A glutamate stood out on one strand of the site, an acidic side chain among mostly nonpolar neighbours. The site belonged to an ASCH domain-containing protein from an uncultured Desulfovibrio species, and the binder was a nanobody of 116 residues.

Target sequence: MIYPVISIRQPWAALILLGLKDIENRSWPLPDAYVGVPILLHSSKASRFDPQSINREAHRRGMCILPCDARHVARTGCILGAIVFDGCQGNFGTPQSRWCDEDALFWWHIQEVTRLPQPIPASGHLRFWTFDLV

Starting nanobody: EVKLVESGGGLVQPGGSLRLSCAASGSISSFYRVGWYRQTPGKQRDLVADILLGVITKYGDSVKGRFTISRDNTKNTVYLQMNSLKPEDTAVYYCYGAKKINLEYWGQGTQVTVSS

The predicted pose of the binder on its target:
């Protein structure tokens, strides 16, 4: 079945899949067609990624992670799971979360996350793209 | 229009087994989520088991290790194998499928009764 996919950089992809980060910061609004729809989360490919940055960013916000949980979500260039957005807010009002960036134009709220049993290597694309899962 | 039809319910003794089937009139591969809920009179429906994205299975805490969900795309059917049944498993079992969070389809339900 073909699903929409969004690429997100580490460590933010991992923090989302661990259930810690509930906001995706973007310069463009979440299209209505993607509200309440399962979207695959792809971690952007990177030549270097320090997995310790996952813990540092969580700690910076008063949170902690279980070490065994981070291992399979610390990958880059892979589809790692799925997310569901329930809405989008323009950066005009009070931030709803410690994860809202002040310089982002839109804050997409994450309602659910699900991890895949195994990462799926894939090349990423800008904005929303598609992947045939199964 | 997609229809879901449950079968395989009935009366069974404690410790027994049943296999529920859910036949879909359309392709079950068009659902990102398919599974089973159950309901006792006067209570809300509780998750029993589901298959998400075709690859992720989840189970309600009270059925883990006893129930197994599976699907057969070629037969457009979802199965629930129920082993080591207990009187607390007595309920109406509903098949469901979701195409997105607010677009769900439900079967009519099949009664499962576990008693001596």
């Amino acid at each position: 079945m073909i699903y929409p996919v969004i690429s997100i950089r580490q460590p933010w992809a991992a923090l989302i899949l661990l259930g810690l980060k509930d906001i995706e910061n973007r310069s463009w609004p979440l299209p209505d067609a993607y509200v309440g729809v399962p979207i695959l989360l792809h971690s952007s490919k990177a030549s270097r990624f320090d997995p310790q940055s996952i813990n540092r960013e969580a700690h910076r916000r008063g949170m902690c992670i279980l070490p065994c949980d981070a291992r399979h979500v610390a990958r880059t260039g892979c589809i790692l799971g799925a997310i569901v957005f329930d809405g989008c807010q323009g950066n005009f009002g009070t931030p709803q979360s410690r994860w809202c960036d002040e310089d982002a134009l839109f804050w997409w709220h994450i309602q659910e996350v699900t991890r895949l049993p195994q990462p799926i290597p894939a090349s990423g694309h800008l904005r929303f793209w598609t992947f045939d899962l199964v | 229009e997609v229809k879901l039809v449950e079968s395989g319910g009935g009366l069974v003794q404690p410790g027994g087994s049943l296999r529920l089937s859910c036949a879909a009139s359309g392709s079950i591969s068009s659902f990102y989520r398919v599974g089973w809920y159950r309901q006792t009179p006067g209570k809300q429906r509780d998750l029993v088991a589901d298959i998400l994205l075709g690859v992720i299975t989840k189970y309600g805490d009270s059925v883990k290790g006893r129930f197994t969900i599976s699907r057969d795309n070629t037969k457009n059917t979802v199965y629930l194998q129920m082993n080591s049944l207990k009187p607390e498993d007595t309920a109406v079992y509903y098949c469901y499928g979701a195409k997105k969070i607010n677009l769900e389809y439900w079967g009519q339900g099949t009664q499962v009764t576990v008693s001596s």

All structures and effects on binding came from computation, and none was measured. Residues were numbered sequentially along each chain, without an antibody numbering scheme. Each step made one or more replacements in the running best and was compared with it.

## Step 1: L52V and G54E

L52V and G54E both lay in CDR2. The starting nanobody had no reliable pose, so the old residues had no assignable contacts. With these replacements, predicted affinity rose, and the variant became the running best.

V52 grazed target T114. E54 packed against target M1 and hydrogen-bonded to its backbone and to target Y3. A carboxylate offers hydrogen-bond acceptors that glycine lacks and may have anchored the loop, although the two replacements were not separated.

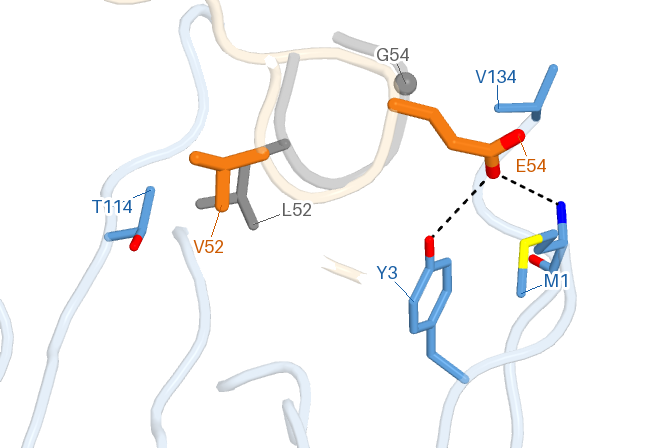
G54E and L52V near target M1, Y3, T114 and V134, with old side chains gray, new ones orange and target residues blue. In every panel, a dashed line is a polar contact in that particular model; the text counts only contacts that most of the models share.

## Step 2: V52I

V52I enlarged the CDR2 residue that had just reached target T114. The variant was predicted to associate about as readily as the running best and was not kept. Isoleucine packed more fully against T114, but the extra methylene apparently added little.

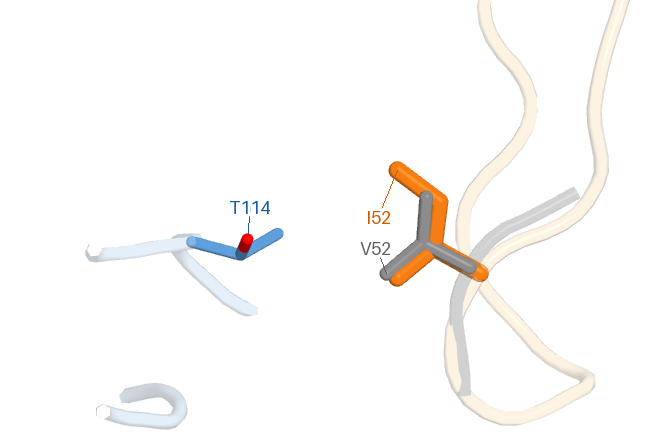
V52I beside target T114.

## Step 3: Y32R, R33Y and E54D

Y32R and R33Y exchanged two CDR1 residues, while E54D shortened the CDR2 glutamate. Y32 had packed on target P38, R33 had formed a salt bridge with target E112, and E54 had held target M1 and Y3. Together the replacements greatly weakened modelled binding and were dropped.

No dependable pose remained. Loss of ring packing, loss of the charge pair or the shorter reach of aspartate could each have contributed.

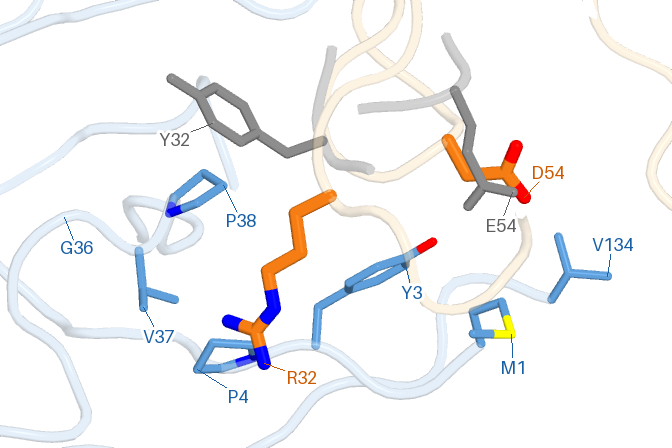
Y32R and E54D with target M1, Y3, P38 and their neighbours.

## Step 4: R33L and V55W

R33L removed the CDR1 arginine paired with target E112. V55W enlarged a CDR2 valine that had brushed target L116, P117, L133 and V134. The pair sharply reduced predicted affinity and was discarded.

The variant could not be placed with confidence. Leucine cannot form a salt bridge and tryptophan may have been too bulky, but neither was tested alone.

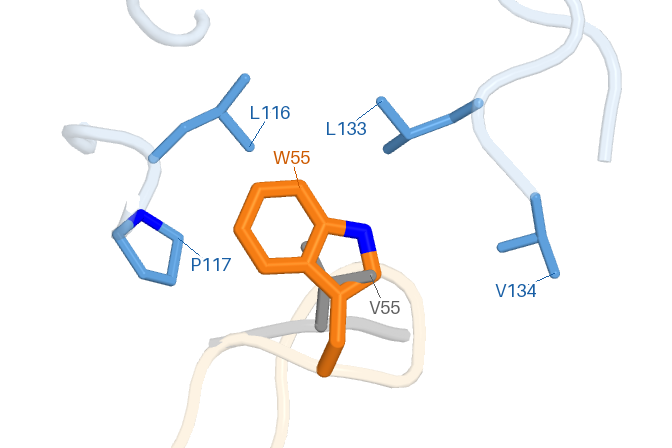
V55W, laid onto the earlier design's pose, near target L116, P117, L133 and V134.

## Step 5: I101L

I101L changed a CDR3 residue that had packed on target G36, V84 and Q111 and shared a backbone hydrogen bond with G36. The variant's computed affinity came out ahead, and it became the running best.

Leucine kept those contacts and also reached target D86 and E112, while binder Y32 gained packing on target V84. Moving the branch one carbon away from the backbone probably let the same nonpolar volume fit the strands better.

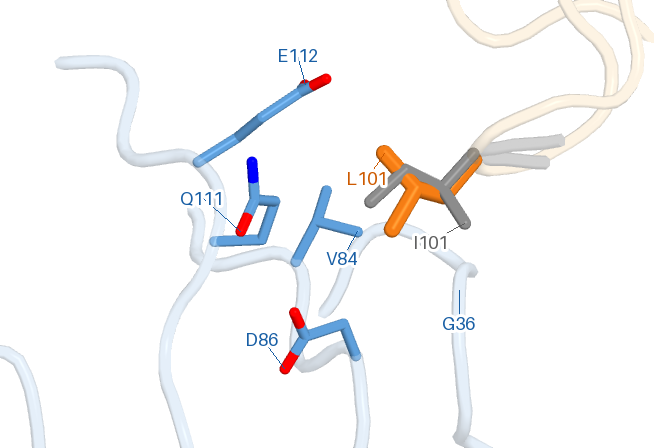
I101L among target G36, V84, D86, Q111 and E112.

## Step 6: V55I and I56Y

V55I and I56Y enlarged adjacent CDR2 residues. V55 had lightly touched the target patch around P117 and L133, and I56 had packed on target T114 and L116. With both replacements, expected affinity fell steeply, and they were not kept.

I55 packed on L133, but Y56 retained only T114, and binder E54 lost its hydrogen bond to target Y3. The added bulk may have shifted the loop.

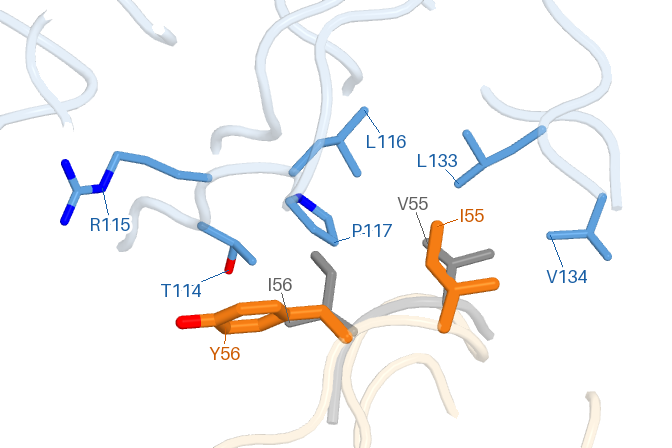
I56Y and V55I near target T114, L116, P117 and L133.

## Step 7: S29D, K100D and L101I

S29D altered a CDR1 serine that had grazed target M1. In CDR3, K100D replaced a lysine lying against target G36 and V37, and L101I reversed step 5. The variant was predicted to associate far less readily than the running best and was dropped.

Its pose was uncertain. Isoleucine at 101 had supported a pose earlier, so suspicion fell on the aspartates, particularly D100, which lacked lysine's long aliphatic stem.

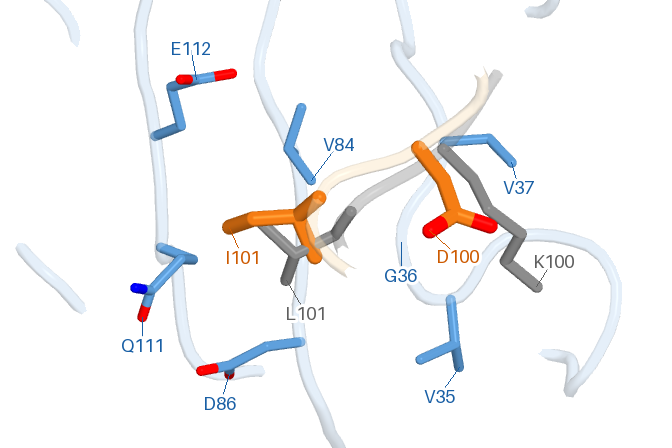
L101I and K100D near target G36, V37, V84 and D86.

## Step 8: L53F and K100T

L53F changed a CDR2 leucine packed on target Y3 and P38, and K100T shortened the CDR3 lysine resting on target G36 and V37. These replacements severely weakened predicted binding and were discarded.

No reliable pose emerged. The ring may have crowded its neighbours, or threonine may have been too short to reach the target loop.

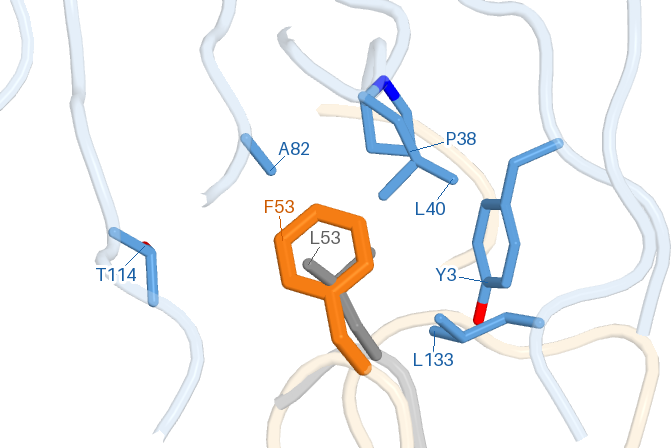
L53F near target Y3, P38, L40, A82, T114 and L133.

## Step 9: K100R

K100R exchanged the CDR3 lysine on target G36 and V37 for another long, basic residue. The replacement was about neutral for predicted affinity, and lysine stayed.

Arginine packed on G36 alone. Its tolerance suggested that length or positive charge suited this position, since the aspartate and threonine tried earlier had neither, though both had come with other replacements.

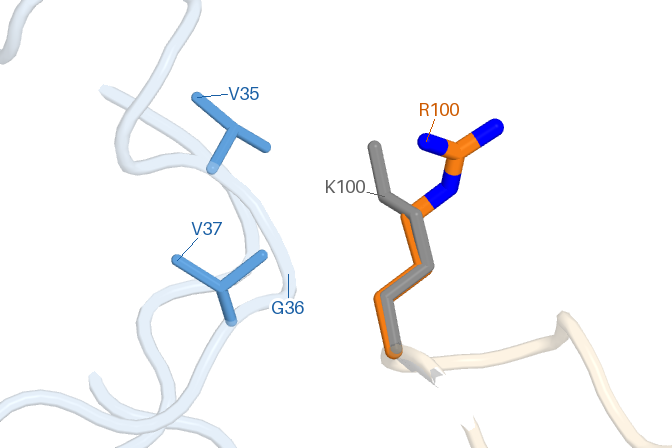
K100R beside target V35, G36 and V37.

## Step 10: R33E

R33E reversed the charge of a CDR1 residue that, in the running best, only brushed target E112. Modelled affinity came out behind, and arginine was retained.

E33 made no lasting contact. Binder Y32 lost its packing on target V84 and its hydrogen bond to E112, and binder I56 left target T114, although binder S29 gained packing on target M1. Positive charge near E112 probably helped to seat CDR1, which also fitted the results with tyrosine and leucine here.

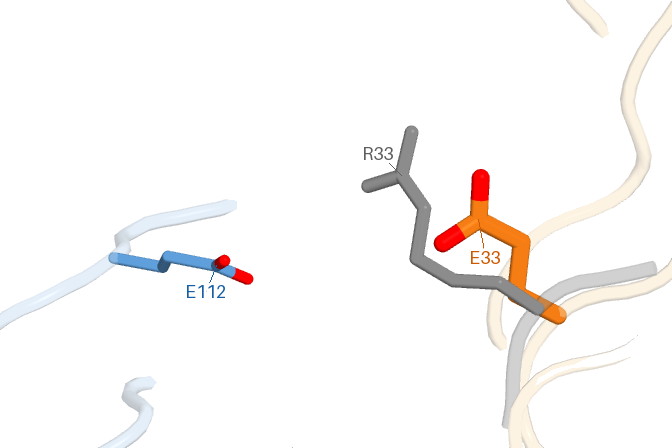
R33E near target E112.

## Step 11: V55Y

V55Y put an aromatic ring in CDR2 where valine had only skimmed target L116, P117, L133 and V134. With this replacement, predicted affinity increased, giving a new running best.

Tyrosine packed on P117, L133 and V134, and binder I56 also gained P117. The ring probably covered nonpolar surface that valine was too small to reach. Size at 55 was therefore not in itself an obstacle, and the earlier tryptophan and isoleucine variants may have suffered from their shapes or their accompanying replacements.

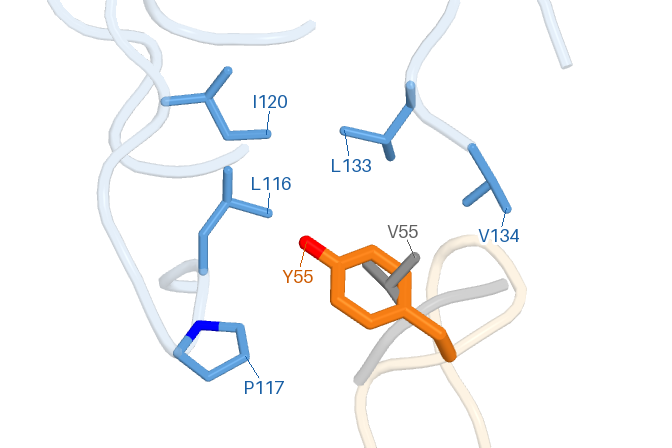
V55Y with target L116, P117, I120, L133 and V134.

## Step 12: T57E, A98R and K99I

T57E in CDR2 and A98R and K99I in CDR3 changed residues that had no steady contact with the target. The variant was predicted to associate more readily than the running best, and all three were carried forward.

R98 formed a salt bridge with target E112, while E57 and I99 stayed out of contact. The new charge pair was the likeliest explanation, but no variant isolated it.

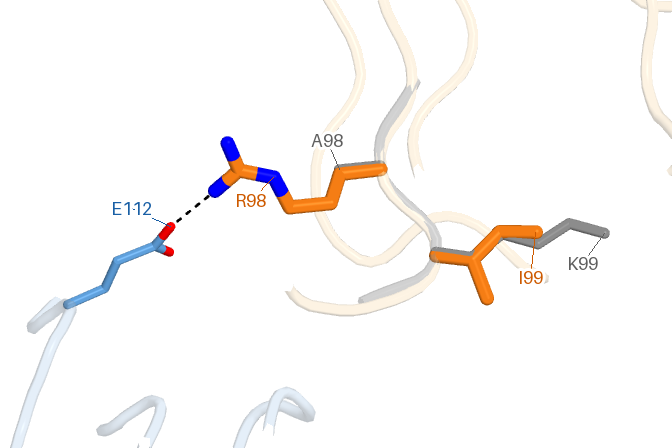
A98R and K99I, shown with target E112.

## Step 13: L53F

L53F was now made alone, at a CDR2 leucine packed on target Y3, P38 and L133. It greatly weakened computed binding and was not kept.

Phenylalanine retained those partners and added target A82 and T114, yet binder E54 lost its hydrogen bond to Y3 and binder I56 lost its packing on T114. The ring seemed to overfill its space and displace the loop. It could also have accounted for step 8, leaving the effect of K100T unresolved.

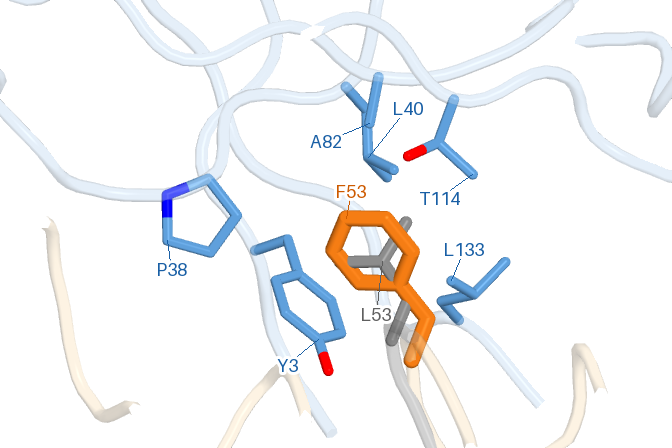
L53F among target Y3, P38, L40, A82, T114 and L133.

## Step 14: I56V and E104D

I56V trimmed a CDR2 residue packed on target T114, L116 and P117, and E104D shortened a CDR3 residue with no persistent contact. The pair was roughly neutral for predicted affinity and was not adopted.

V56 lost L116, and D104 remained out of contact. Binder Y55 took up L116 and binder L53 gained target A82 and T114, which may have compensated for the smaller side chain.

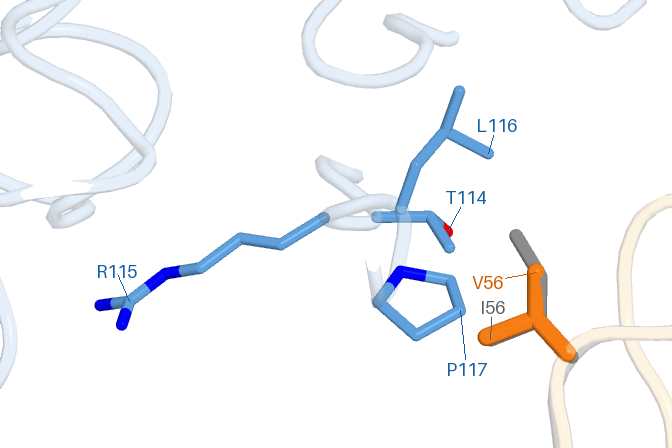
I56V near target T114, R115, L116 and P117.

## Step 15: S29A, R98N and L101E

S29A changed the CDR1 serine grazing target M1. In CDR3, R98N replaced a partner of target E112, and L101E replaced the leucine on target G36, V84, D86 and Q111. Expected affinity came out far behind, and the variant was dropped.

A29 still grazed M1, but N98 made no stable contact, and binder I56 left target T114. E101 kept the backbone bond to G36 and hydrogen-bonded to Q111, yet lost V84 and placed negative charge near D86. That repulsion and the missing salt bridge probably both contributed.

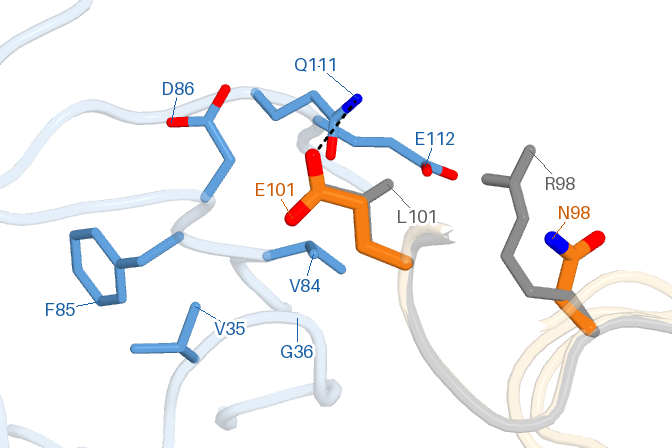
L101E and R98N near target G36, V84, D86, Q111 and E112.

## Step 16: V52L, E54G and Y55V

V52L, E54G and Y55V restored the starting residues in CDR2. V52 had packed on target T114, E54 had held target M1 and Y3, and Y55 had covered target P117, L133 and V134. With these reversions, predicted affinity decreased, and the running best stood.

L52 still packed on T114, but G54 lost contact and V55 kept only L133. Binder R33 also lost its salt bridge, binder I56 left P117, and binder K100 left target V37. Positions 54 and 55 thus appeared to help seat the other loops as well.

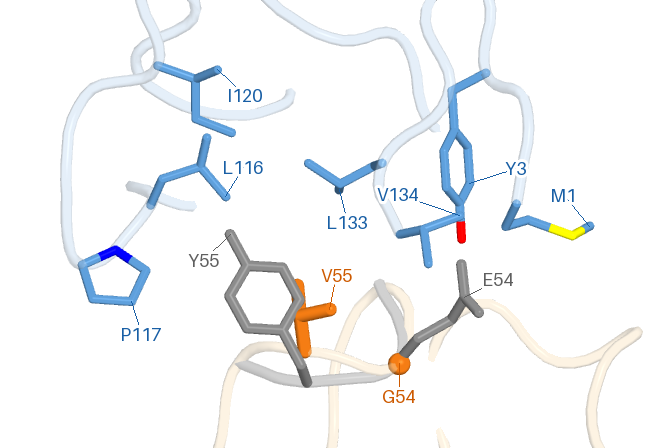
Y55V and E54G near target M1, Y3, P117, L133 and V134.

## Step 17: V34I

V34I enlarged a CDR1 residue that had no steady contact with the target. The variant was predicted to associate about as readily as the running best, and valine stayed. Isoleucine made no contact either, consistent with a position outside the interface.

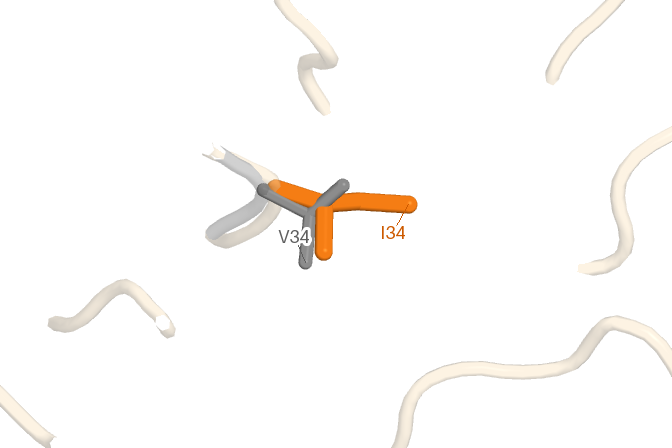
V34I, with no target residue close enough to be drawn.

## The resulting design

The best design overall came from step 12 and carried L52V, G54E, V55Y, T57E, A98R, K99I and I101L. Its predicted binding was far better than that of the start, and its interface was modelled with confidence.

Final nanobody: EVKLVESGGGLVQPGGSLRLSCAASGSISSFYRVGWYRQTPGKQRDLVADIVLEYIEKYGDSVKGRFTISRDNTKNTVYLQMNSLKPEDTAVYYCYGRIKLNLEYWGQGTQVTVSS

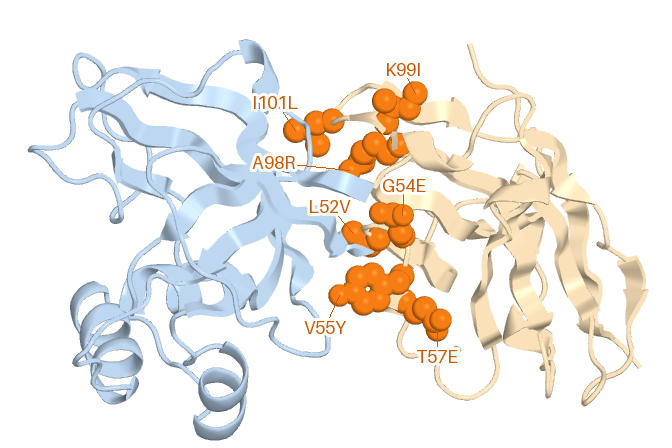
The whole final complex, with the target pale blue, the binder pale orange and side chains that differ from the start as orange spheres.

The predictions favored closely fitted nonpolar packing, supported by polar contacts. In the binder's CDR2, they favored glutamate at 54 for target M1 and Y3, tyrosine at 55 for target P117, L133 and V134, and leucine at 53 against target Y3, P38 and L133. Valine or isoleucine served at 52 and 56, beside target T114.

Target E112 was best met by binder arginines at 33 and 98, with binder Y32 hydrogen-bonding to it and packing on target P38 and V84. In CDR3, a long basic residue suited 100, along the target loop at G36 and V37, and leucine suited 101, over target V84 and backbone-bonded to G36.

The predictions most clearly disfavored phenylalanine at binder position 53 and negative charge at 33. Evidence from combined replacements also argued against acidic residues at 100 or 101, tyrosine at 56 and removal of either arginine. Extra packing was not favored when it came at the expense of the hydrogen bond between binder E54 and target Y3.